The target was a two-component system response regulator from Spirochaetia.

Target sequence: MHQILIVEDDRINSLVLQRFLDSDYSFDVAYSGHQALEYLERKKYDLVLMDINLGDPSLDGVEVLRRYQKTAKNQNTPSIAVTAYAMMGDREKLLAHGFLEYLTKPVDREVLRQNMERILSNPPH

Starting binder: MSSERSEAEREFMKELRKIYEELKKGKKIDEEKKKRLIRQLRMLRDVFENGPGYDEEDKEYAEIIQEIIKLLRQ

All structures were modeled, and the binding effects estimated from them have not been tested by experiment.

## Variant 1

Arg5Val, Phe12Ile and Gln40His together came out behind the starting design in the prediction. Val5 removed a positive charge near target Arg19, and His40 kept the hydrogen bonds to target Asp10 and Asn13. However, binder positions 12 and 41 lost contact with target Ile12, and Met43 with target Val16. Thinner hydrophobic packing may have outweighed any charge relief.

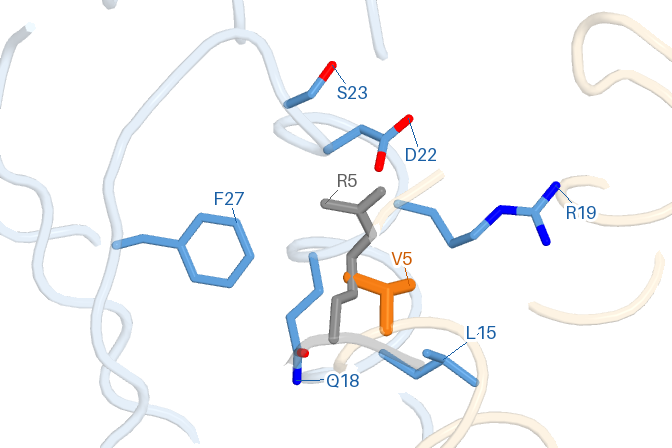
Arg5Val, with the old side chain gray, the new one orange and target residues, including Gln18, Arg19 and Phe27, blue. These views use one predicted model apiece and draw its polar contacts as dashes; a bond that most other predictions lack is treated as absent in the text.

## Variant 2

Glu9Arg, Gln40Asn and Leu41Pro were predicted to diminish binding sharply, and the binder could not be placed reliably. Glu9 had formed a salt bridge with target Arg19, which an arginine would likely repel. Proline may also have disrupted the second helix where Leu41 had met target Ile12.

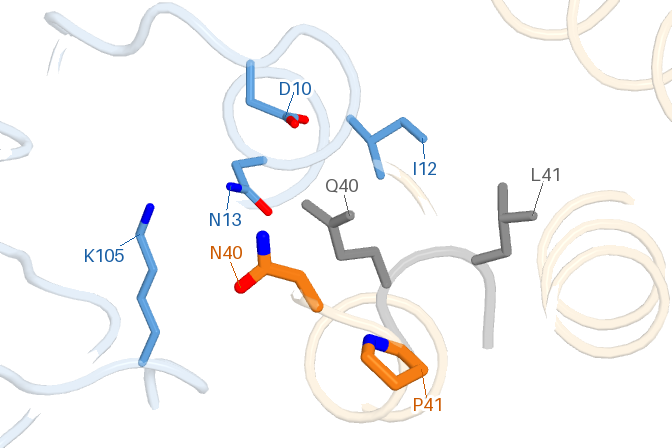
Gln40Asn and Leu41Pro near target Asp10, Ile12 and Asn13.

## Variant 3

With Glu9Tyr, Leu44Arg and Tyr54Phe, the design came out far behind in the prediction and had no dependable binding geometry. Leu44 had rested against target Ile12, Leu15 and Val16, a nonpolar patch that seemed ill suited to a charge. Removing the acidic partner of target Arg19 could also have contributed.

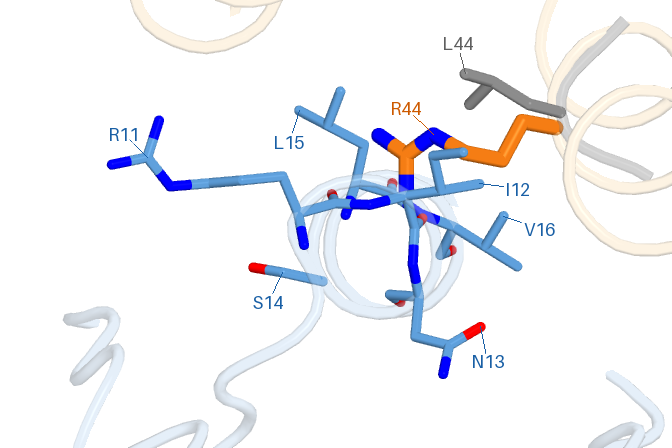
Leu44Arg laid onto the earlier design's pose, near target Ile12, Leu15 and Val16.

## Variant 4

The prediction put Glu15Gln, Gln40Tyr and Pro52Tyr far behind the starting design, leaving the docking uncertain. Neutral Gln15 could not reproduce the salt bridge to target Arg11, and tyrosine may have been too bulky where Gln40 had bonded to target Asp10 and Asn13.

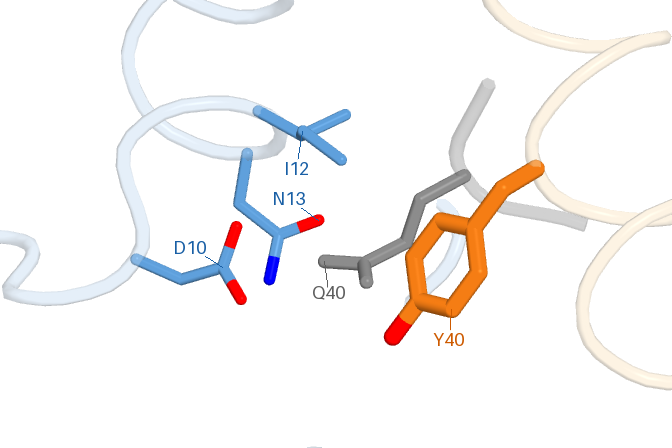
Gln40Tyr beside target Asp10, Ile12 and Asn13.

## Variant 5

Leu37Gln alone was predicted to diminish binding greatly. Leu37 had only grazed target Ile12, whereas Gln37 packed against it and hydrogen-bonded to target Asp10. The binder shifted, however: despite new contacts elsewhere, Phe12 lost target Arg11 and Ile12, and Gln40 lost its bond to target Asp10. The new interactions apparently displaced more valuable ones.

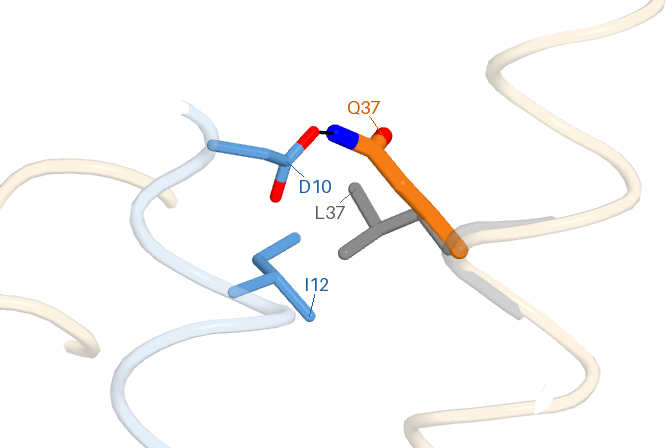
Leu37Gln near target Asp10 and Ile12, with the old binder laid onto the new pose.

## Variant 6

Leu44Ser, Val47Ala and Tyr54Trp fell far behind in the prediction, yielding no trustworthy complex. Between them, Leu44 and Val47 had covered target Ile12, Leu15, Val16, Arg19 and Phe20. Shrinking both probably stripped away much of the hydrophobic contact. Tyr54 had made no consistent contact with the target.

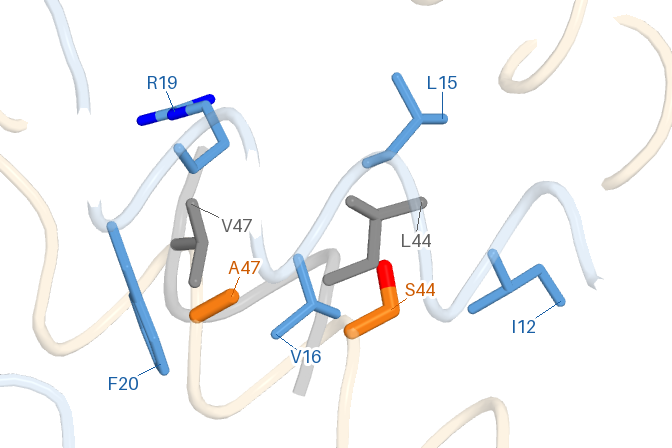
Val47Ala and Leu44Ser facing target Ile12, Leu15, Val16, Arg19 and Phe20.

## Variant 7

Met1Ser with Gln40Lys was predicted to boost binding and became the running best. Lys40 traded glutamine's hydrogen bonds for a salt bridge to target Asp10 while still lying against target Ile12. Ser1 only brushed target Phe27, and Met43 lost target Pro106, so the charge pair seemed the likelier benefit, though it was not tried alone.

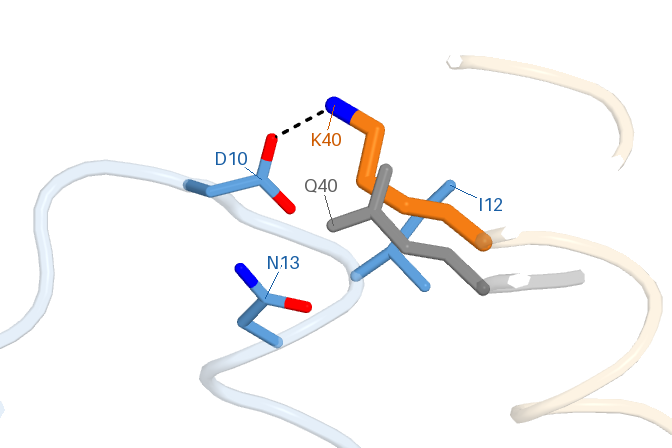
Gln40Lys with target Asp10, Ile12 and Asn13.

## Variant 8

Adding Leu37Met and Leu41Gln left the design far behind the running best in the prediction, with its placement unresolved. Both leucines had touched target Ile12, Leu37 only lightly. A polar amide at position 41 was plausibly a poor partner for that hydrocarbon side chain.

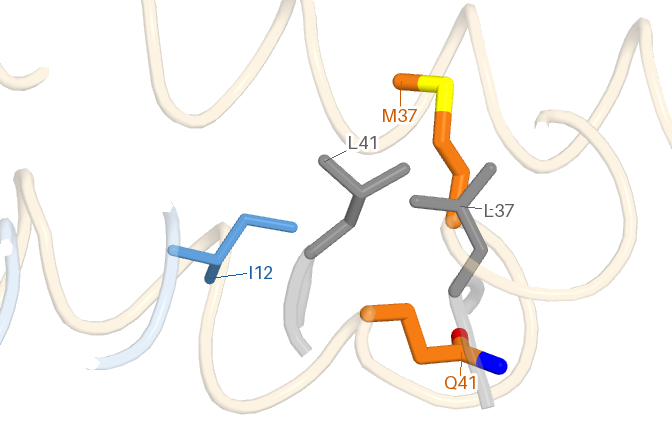
Leu41Gln and Leu37Met around target Ile12.

## Variant 9

The single substitution Ala8Asn came out ahead in the prediction and was carried forward. Alanine had scarcely reached target Leu15 and Gln18. The longer asparagine offered an amide that hydrogen-bonded to Gln18, which likely explained the gain.

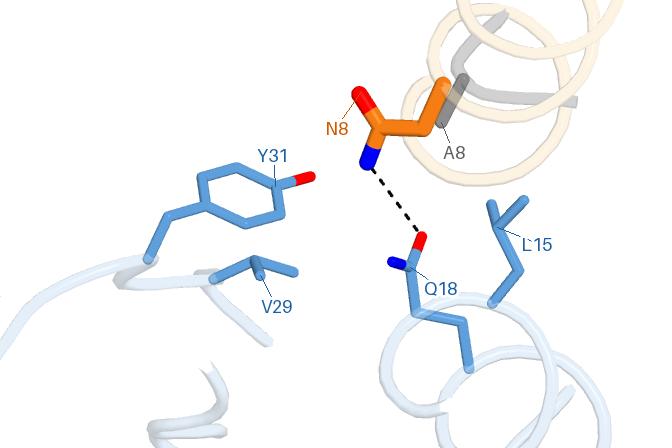
Ala8Asn near target Leu15, Gln18, Val29 and Tyr31.

## Variant 10

Glu11Gln, Phe12Ala and Glu15Phe were predicted to diminish binding. Ala12 kept target Leu15 but no longer reached target Arg11 or Ile12, and Phe15 gave up the salt bridge to Arg11 without finding a stable contact. Binder Arg5 also lost packing. Any of these losses could have contributed.

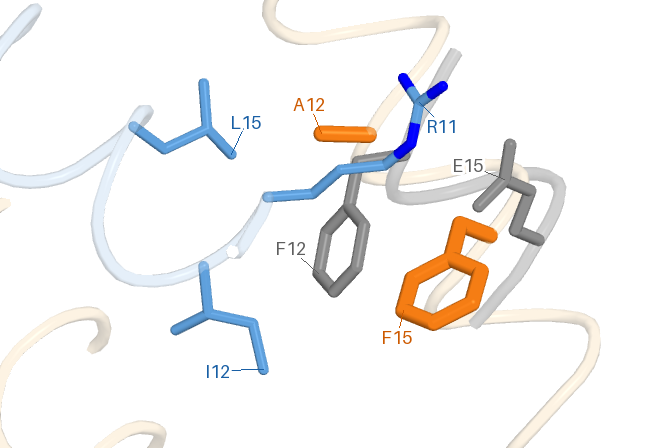
Phe12Ala and Glu15Phe opposite target Arg11, Ile12 and Leu15.

## Variant 11

Combining Arg5Trp, Phe12Trp and Asp58Leu put the design far behind in the prediction, without a credible docked arrangement. The substitutions removed salt bridges from Arg5 to target Asp22 and from Asp58 to target Arg19. The two large indole rings may have been hard to accommodate, but the effects could not be separated.

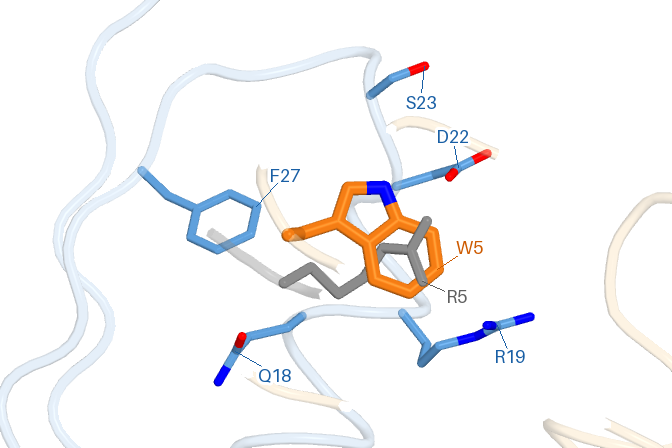
Arg5Trp near target Gln18, Arg19, Asp22 and Phe27.

## Variant 12

Ser1Glu, Phe12Tyr and Glu15Asp came out behind in the prediction. Tyr12 retained phenylalanine's contacts, Asp15 retained the salt bridge to target Arg11, and Glu1 lost only faint contacts around target Asp22 and Phe27. The contacts did not clearly explain the decline.

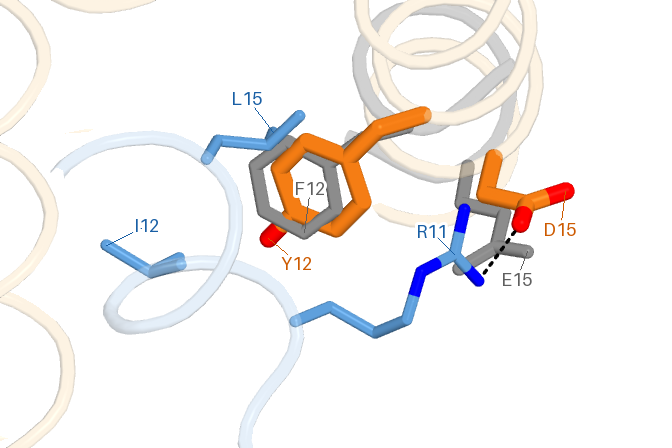
Phe12Tyr and Glu15Asp with target Arg11, Ile12 and Leu15.

## Variant 13

Glu4Ile, Glu15Asp and Gly51Ala were predicted to boost binding, and all three entered the running best. Glu4 had sat near the like-charged target Asp28, so neutral Ile4, which lightly touched target Gln18 and Phe27, may have relieved repulsion. Asp15 still paired with target Arg11, and Ala51, in a loop, just reached target Arg19. No substitution could be credited alone.

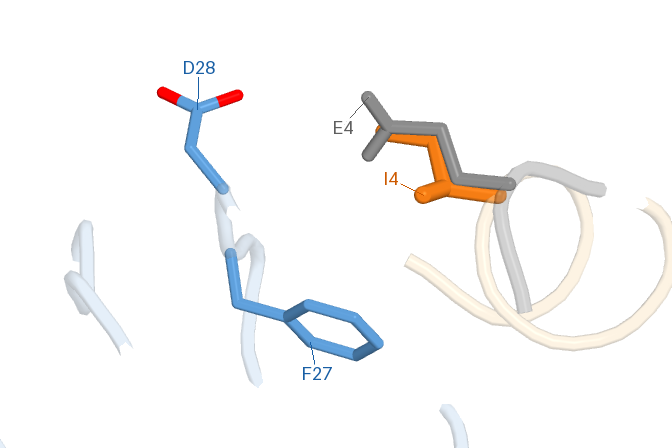
Glu4Ile beside target Phe27 and Asp28.

## Variant 14

For Phe12Trp, Leu37Glu and Leu44Phe, the prediction was greatly diminished binding. Trp12 and Glu37 kept their predecessors' partners, and Phe44 added target Val16 and Arg19, so the contacts alone did not explain it. The larger rings may have fitted poorly, or a charge may have been unwelcome beside target Ile12.

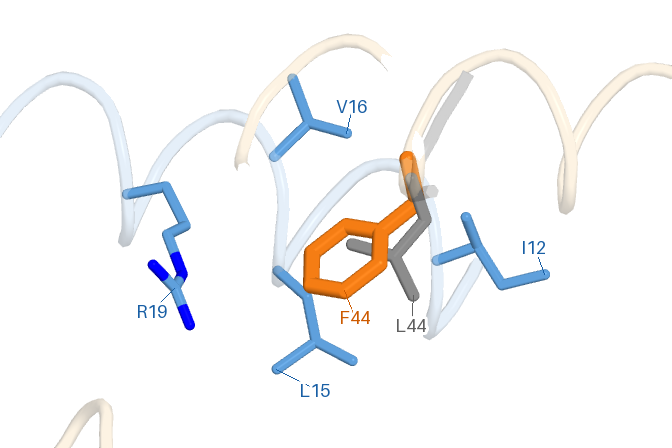
Leu44Phe against target Ile12, Leu15, Val16 and Arg19.

## Variant 15

Met13Ile, Met43Leu and Asp58Leu came out ahead in the prediction and were kept. Ile13 had no lasting target contact, and Leu43 met target Val16 as methionine had. Leu58, on the third helix, replaced a salt bridge to target Arg19 with packing, while Arg5 gained a hydrogen bond to the backbone of target Asp22. Nonpolar contact may have suited Arg19 because binder Glu9 still balanced its charge, although the source of the gain was not isolated.

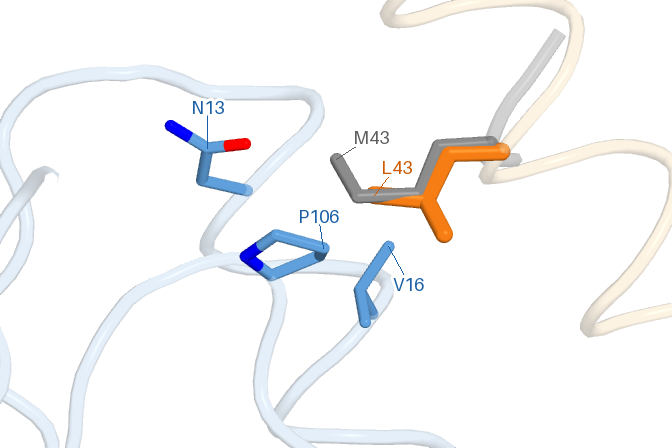
Met43Leu near target Asn13, Val16 and Pro106.

## Variant 16

Glu11Arg came out about level in the prediction and was not retained. Both side chains only skimmed target Arg11, probably too peripheral a contact for the charge reversal to matter.

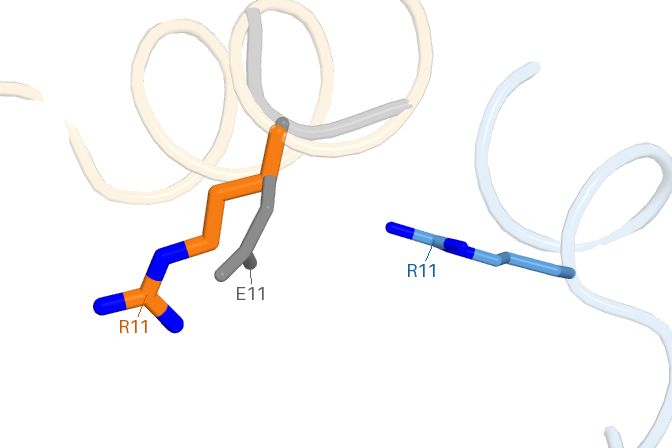
Binder Glu11Arg beside target Arg11.

## Final design

The best design was variant 15, far ahead of the start in the prediction and with a confidently modeled interface. It carried Met1Ser, Glu4Ile, Ala8Asn, Met13Ile, Glu15Asp, Gln40Lys, Met43Leu, Gly51Ala and Asp58Leu.

Final sequence: SSSIRSENEREFIKDLRKIYEELKKGKKIDEEKKKRLIRKLRLLRDVFENAPGYDEELKEYAEIIQEIIKLLRQ

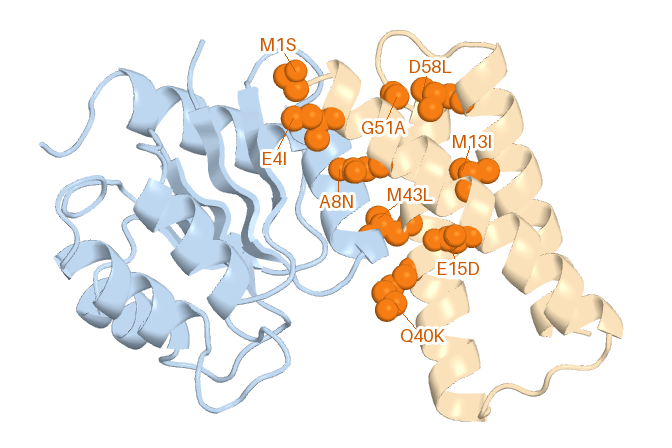
The final complex, with the target pale blue, the binder pale orange and side chains differing from the start as orange spheres.

## What the predictions favored

The predictions favored a hydrophobic center, with binder Phe12, Leu41, Leu43, Leu44 and Val47 covering target Ile12, Leu15, Val16 and Phe20. Around it they favored matched polar partners: Lys40 for target Asp10, an acid at position 15 for target Arg11, Asn8 for target Gln18, Glu9 for target Arg19 and Arg5 for target Asp22. At the edges, the preferred design had no acid at position 4 near target Asp28, and set nonpolar Ala51 and Leu58 against target Arg19.

The changes to avoid, mostly inferred from combined substitutions, were replacing Phe12 or Leu44 with either smaller or larger residues, putting polar side chains at positions 37, 41 or 44, introducing proline into the second helix, and removing the charges at positions 5, 9 or 15. Added contacts appeared to help predicted binding only when the central fit was preserved.